# A nanobody against the helical face of ZapA

An aspartate on a helix of ZapA, a cell division protein from Gammaproteobacteria, lay at the centre of this site, ringed by polar and aromatic side chains of the starting nanobody.

Target: MFESLKSLWKKETRPPEDYDEQSRVLAGEIARLEDELQGNPGNGEIQKALMLTYNRALSVYAKSQTHRQEIDSLFVRIDELRNVIRRNI

Starting nanobody: QVQLQESGGGLVQAGGSLRLSCTTSGLTSSISRLSWFRQAPGEEREFVGAIDLSSGSTDYADSVKGRFTISRDNAKNTFYLQMNSLKTEDTAVYYCAAKNKYNRRLLGGARYWGQGTQVTVSS

All structures and changes in binding described here were computed, not measured. Numbering runs sequentially along each chain, without an antibody scheme. Mutations were always in the nanobody, and each variant was compared with the baseline, the best design up to that point.

That aspartate was ZapA's D35. The nanobody's R33 and R111 formed salt bridges with it, S35 gave it a hydrogen bond, and framework residues F37 and F47 rested against it.

## CDR3 and the edge of CDR2

The first variant was N103→P/R104→T/R111→Y, in CDR3. N103 had no steady contact, R104 lay against ZapA's V76, and R111 held both D35 and Q38 of the target. Predicted binding was stronger, and this became the baseline. P103 met the target's R77, T104 grazed V76 and E80, and Y111 hydrogen-bonded to D35 while leaning on Q38. The nanobody's K99 also gained bonds to ZapA's D35 and A31 backbone. Proline may have steadied the loop, but no single mutation could be credited.

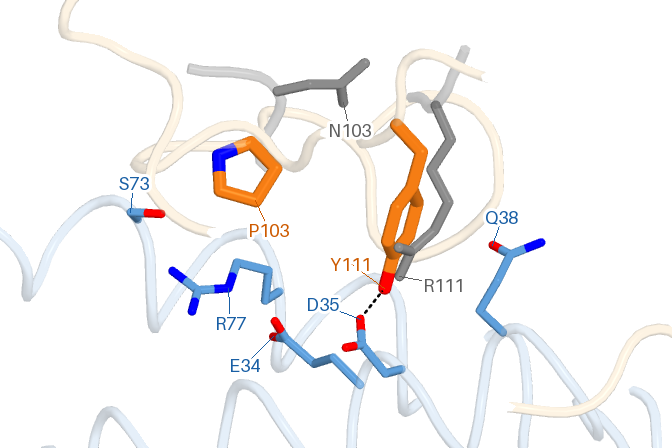
R111→Y and N103→P near ZapA's D35, Q38 and R77, with old side chains gray, new ones orange and target residues blue. Throughout, dashed lines are the polar contacts of just the one model drawn; only those that persist from model to model count as bonds in the text.

D59→L replaced a CDR2 aspartate that rested against ZapA's R32. The modelled interaction got weaker. Leucine still touched R32, but the backbone hydrogen bond from the nanobody's Y60 to that arginine disappeared. A carboxylate was probably a better neighbour for the positive charge.

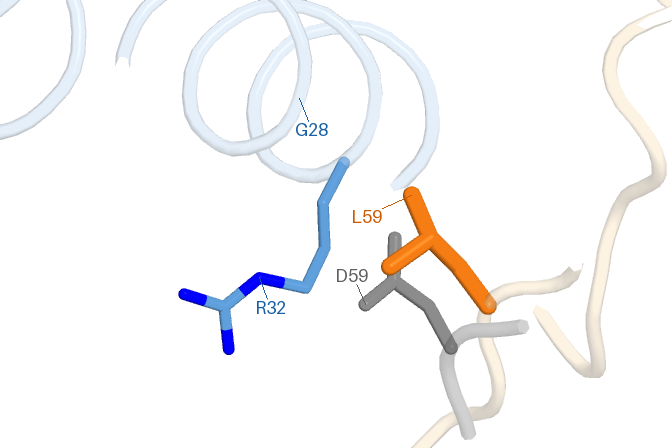
D59→L beside ZapA's G28 and R32.

A50→P/L107→M/Y111→L changed a CDR2 alanine that brushed ZapA's D35, a CDR3 leucine against its L37, and the tyrosine at its D35 and Q38. This variant was far inferior by the score, and could not be placed reliably. Proline may have distorted its strand, and leucine could not supply the tyrosine's hydrogen bond, but the effects were inseparable.

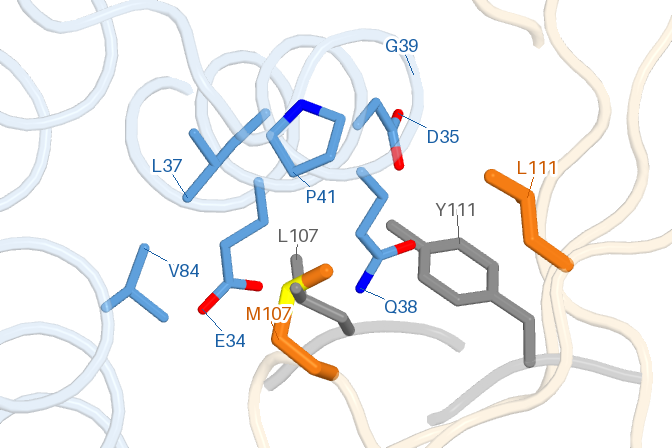
L107→M and Y111→L near ZapA's D35, L37 and Q38.

## Around the acidic pair

K99→I removed a CDR3 lysine that formed salt bridges with ZapA's E34 and D35 and hydrogen-bonded to its A31 backbone. The mutation was expected to reduce affinity. Isoleucine only skimmed D35, presumably leaving the acidic pair short of a countercharge.

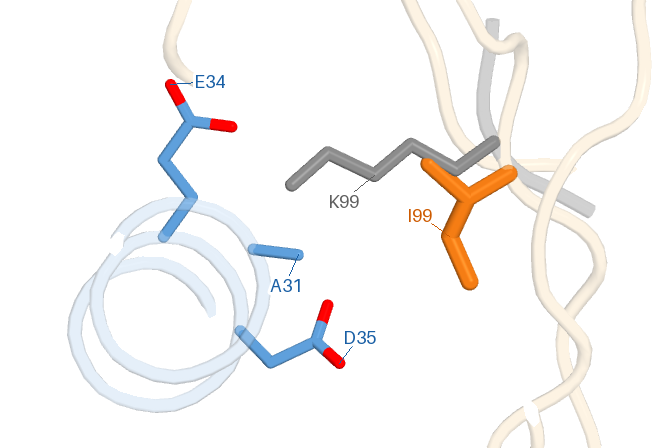
K99→I beside ZapA's A31, E34 and D35.

R33→K exchanged the CDR1 arginine that lay across ZapA's A31 and paired with its D35. Predicted binding was much weaker, with no trustworthy pose. Charge alone evidently did not suffice; arginine's flat guanidinium group reaches farther and can donate hydrogen bonds in more directions.

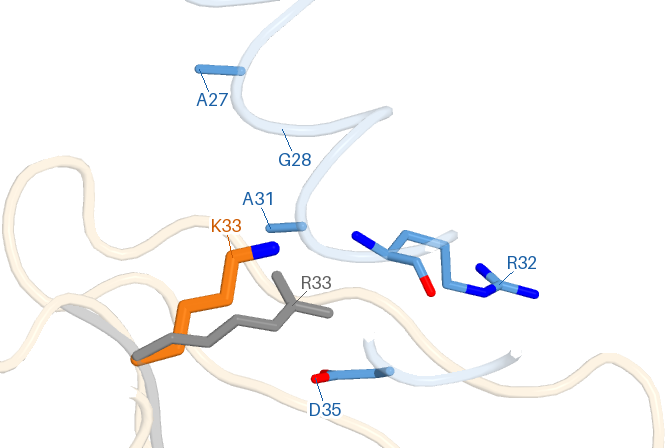
R33→K laid onto the baseline pose, near ZapA's A31 and D35.

## From the CDR3 loop to ZapA's R32

In K101→Y/P103→V/L106→E, the old lysine grazed ZapA's E70, the proline touched its R77, and the leucine nestled among its E34, L37, E80 and L81. The modelled interaction was about unchanged, so the baseline stayed. Y101 made glancing contacts, while V103 and E106 made no steady ones. Elsewhere, the nanobody's D62 paired with ZapA's R32 and its L107 reached the target's L81, perhaps offsetting the losses.

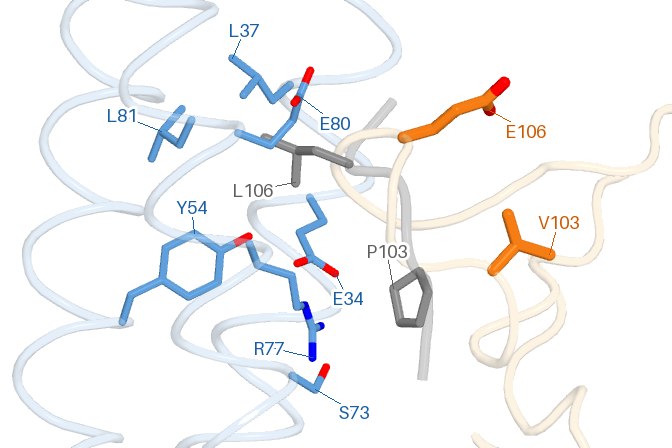
L106→E and P103→V near ZapA's L37, R77, E80 and L81.

D59→M put a flexible, uncharged side chain in place of the aspartate beside ZapA's R32. It was inferior by the score. Methionine kept contact with R32, but the nanobody's F47 and Y60 lost theirs. As with leucine, nonpolar contact seemed a poor substitute for opposite charge.

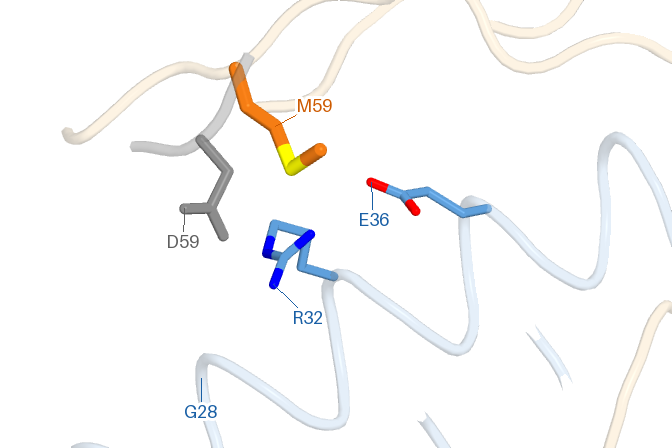
D59→M beside ZapA's G28, R32 and E36.

## The residues facing E34 and D35

K99→D reversed the charge of the lysine bridging ZapA's E34 and D35. Predicted binding was far weaker, and the complex had no dependable arrangement. A third carboxylate beside those two would probably be repelled.

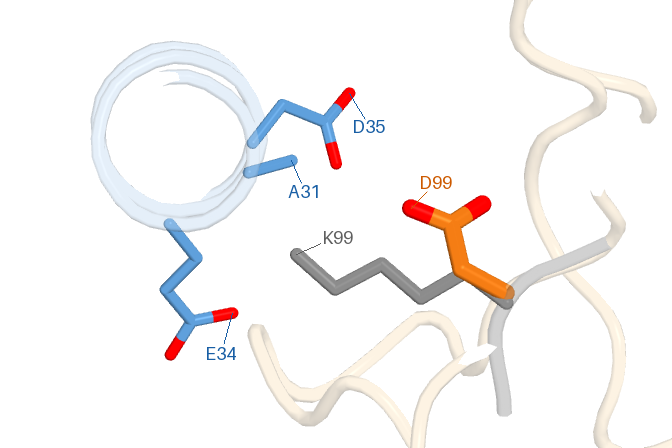
K99→D laid onto the baseline pose, near ZapA's E34 and D35.

K99→S gave the same bridging position a small, neutral hydroxyl. The modelled interaction got weaker. Serine made only a faint contact with the target's D35. Together with isoleucine and aspartate, it suggested that losing the long cation was costly here and introducing an acid costlier still.

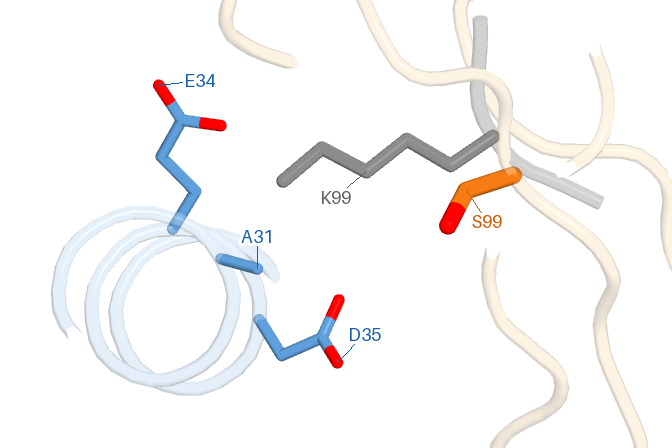
K99→S beside ZapA's A31, E34 and D35.

R33→W/K99→F/K101→N replaced both cations that paired with ZapA's D35, plus the lysine near its E70. The combination was expected to reduce affinity sharply, and no convincing pose emerged. Aromatic rings could not restore the salt bridges, a likely cause, though individual contributions were unresolved.

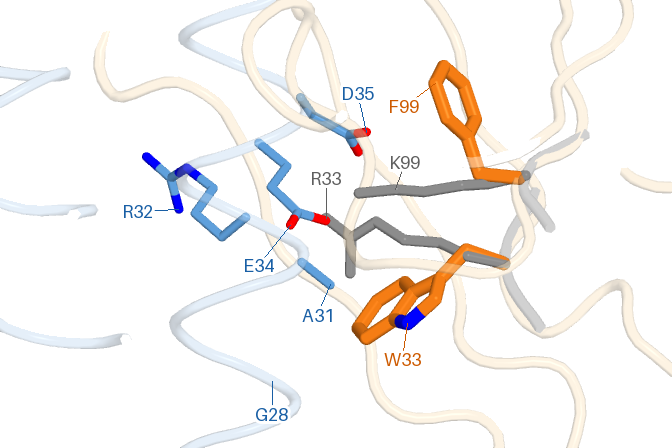
R33→W and K99→F laid onto the baseline pose, near ZapA's E34 and D35.

## CDR2 and its neighbours along the helix

A50→L enlarged the CDR2 alanine that just reached ZapA's D35. It was superior by the score and became the baseline. Leucine settled against the target's A31 and R32, probably filling space that alanine had left empty. The nanobody's R33 gained a salt bridge to ZapA's E34, while K99 lost its bonds to D35 and A31.

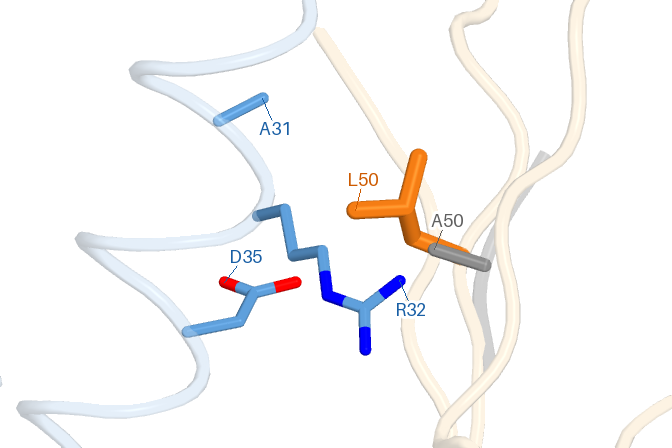
A50→L beside ZapA's A31, R32 and D35.

L50→Y/D59→W/Y111→H altered that leucine on ZapA's A31 and R32, the aspartate now salt-bridged to R32, and the tyrosine at its D35 and Q38. The modelled interaction got much weaker, leaving the pose uncertain. Two large rings may have crowded the helix, although the histidine could also have contributed.

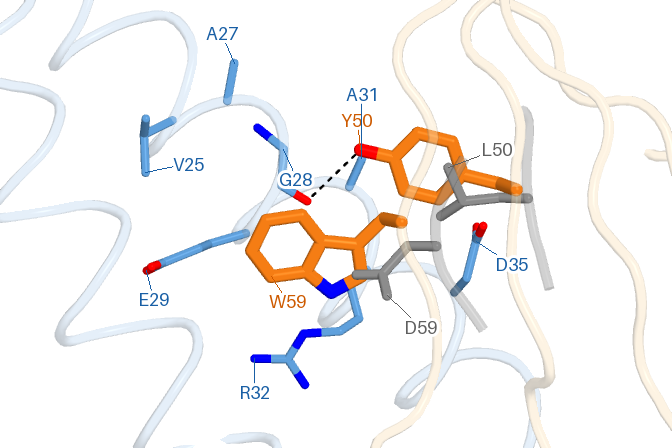
L50→Y and D59→W near ZapA's G28, A31 and R32.

R33→Y/D59→W/Y111→N removed the nanobody's links to ZapA's E34 and D35 through the arginine, to R32 through the aspartate, and to D35 and Q38 through the tyrosine. Predicted binding was weaker. The pose shifted: Y33 hydrogen-bonded to the target's A27 backbone, W59 lay on G28 and R32, and N111 had no steady partner. The nanobody's D52 and S55 picked up ZapA's R24, apparently too little to repay the losses.

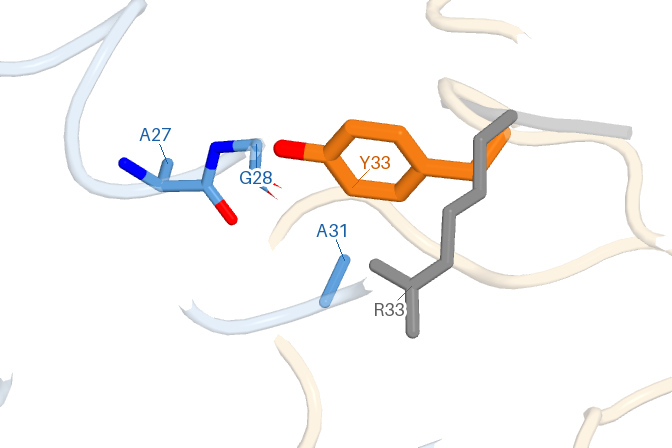
R33→Y near ZapA's A27, G28 and A31, with the old binder laid onto the new pose.

## Either side of D35

Y111→G deleted the side chain that hydrogen-bonded to ZapA's D35 and covered its Q38. By the score, the variant was greatly inferior. Glycine made no lasting contact, and the nanobody's F37 also lost Q38. The tyrosine had probably supported neighbouring contacts as well as making its own, and glycine may have loosened the loop.

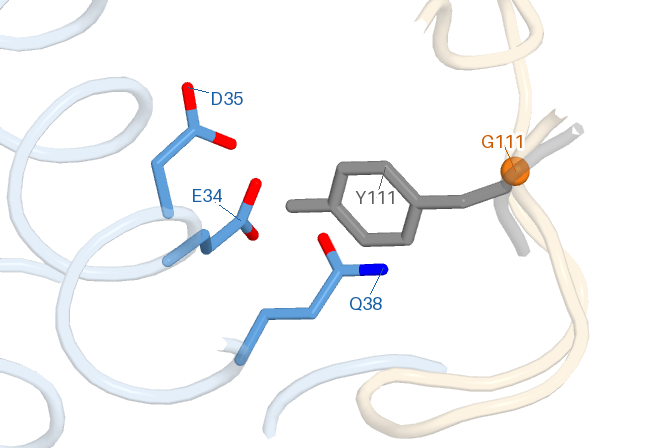
Y111→G beside ZapA's E34, D35 and Q38.

R33→E placed an acid where arginine bonded to ZapA's E34, D35 and A31 backbone. A large reduction in affinity was expected, and no reliable complex was modelled. Repulsion from the acidic pair probably compounded the loss of salt bridges.

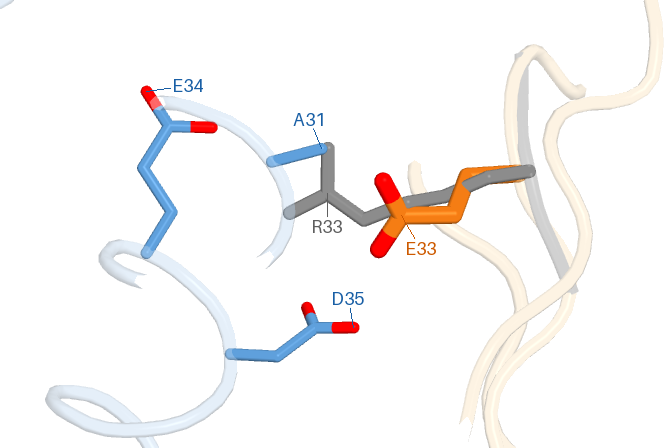
R33→E laid onto the baseline pose, near ZapA's A31, E34 and D35.

R33→N offered those same target residues a short, neutral amide in place of arginine. Predicted binding was again much weaker, without a credible pose. Lysine, glutamate and asparagine together suggested that this position needed arginine's combination of reach, charge and hydrogen-bond geometry.

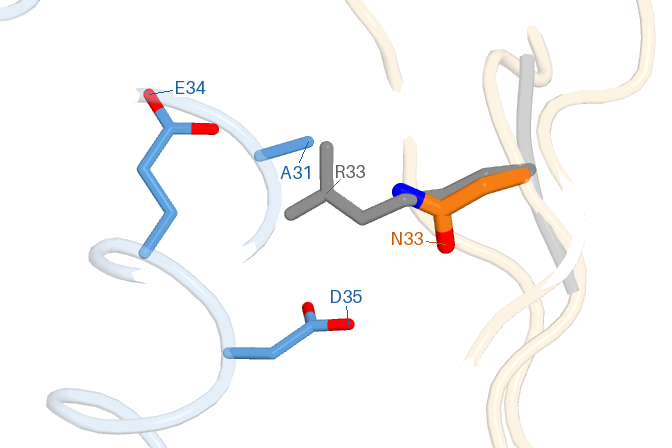
R33→N laid onto the baseline pose, near ZapA's A31, E34 and D35.

## CDR3 between the target's helices

G108→N changed a CDR3 glycine whose backbone hydrogen-bonded to ZapA's Q38. The modelled interaction got stronger, and the mutation was carried forward. Asparagine itself had no steady contact, but the nanobody's T104 gained the target's S73 and R77, and L106 gained L37. The benefit may have come indirectly, through the loop's shape.

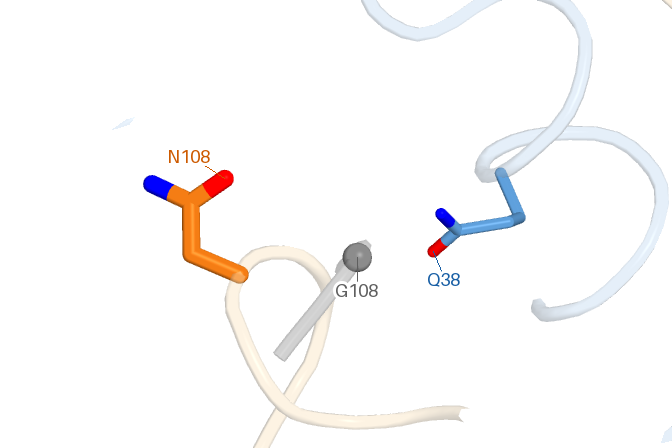
G108→N beside ZapA's Q38.

L50→A/T104→R/Y111→F restored two starting residues and removed the tyrosine's hydroxyl. L50 had touched ZapA's A31 and R32, T104 its S73, V76 and R77, and Y111 its D35 and Q38. Predicted binding was far weaker. A50 and R104 made only light contacts, while F111 lay on D35 and Q38 without a hydrogen bond. The nanobody's R33 lost its bonds to A31 and E34, although K99 regained salt bridges. Losing the leucine probably contributed, but the hydroxyl's share was unknown.

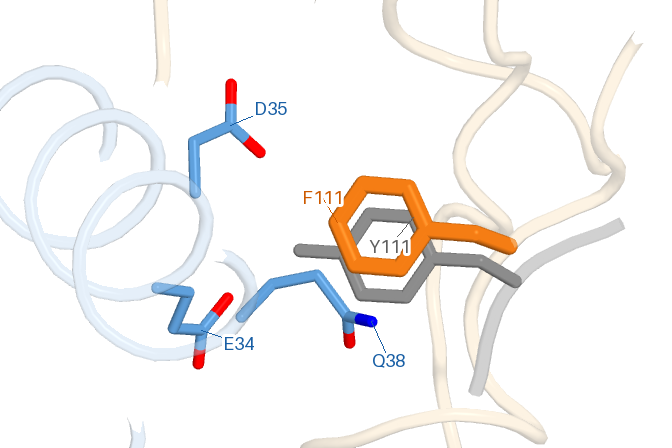
Y111→F beside ZapA's E34, D35 and Q38.

## The complex as a whole

The best design carried A50→L/N103→P/R104→T/G108→N/R111→Y. Its predicted binding was far stronger than that of the starting nanobody, and its interface was modelled with confidence.

Final nanobody: QVQLQESGGGLVQAGGSLRLSCTTSGLTSSISRLSWFRQAPGEEREFVGLIDLSSGSTDYADSVKGRFTISRDNAKNTFYLQMNSLKTEDTAVYYCAAKNKYPTRLLNGAYYWGQGTQVTVSS

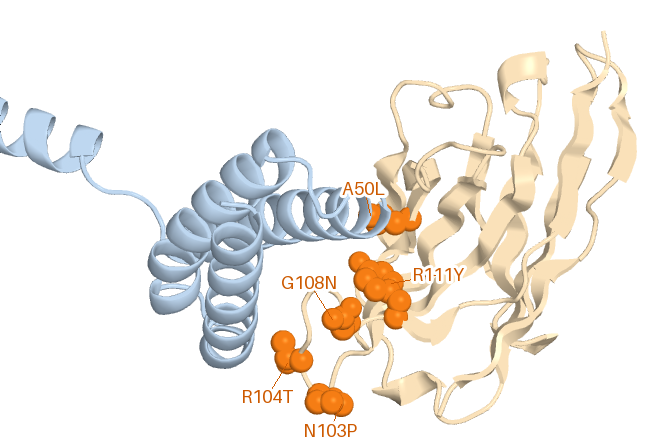
The final complex, with ZapA pale blue, the nanobody pale orange and the side chains that differ from the start as orange spheres.

## What ZapA wanted from a binder

The predictions favored surrounding ZapA's E34 and D35 with cations and hydrogen-bond donors: arginine specifically at nanobody position 33, and tyrosine at 111, which also covered the target's Q38. Lysine at 99 was preferred to every replacement tried, though it held no steady contact in the final complex. Beside ZapA's A31 and R32, the preference was for leucine at 50 and aspartate at 59.

In CDR3, the favored design set T104 against the target's S73, V76 and R77, and L106 and L107 against its hydrophobic L37, L81 and V84, with N108 apparently helping indirectly. P103 and T104 were never tested alone, and L106 was replaced in one combination without a net predicted cost. The nanobody's S35, F37, F47 and W113 lined the interface but were never varied.

The predictions disfavored acids facing ZapA's acidic pair, nonpolar replacements at 59, removal of the side chain at 111, and even the conservative exchange of R33 for lysine.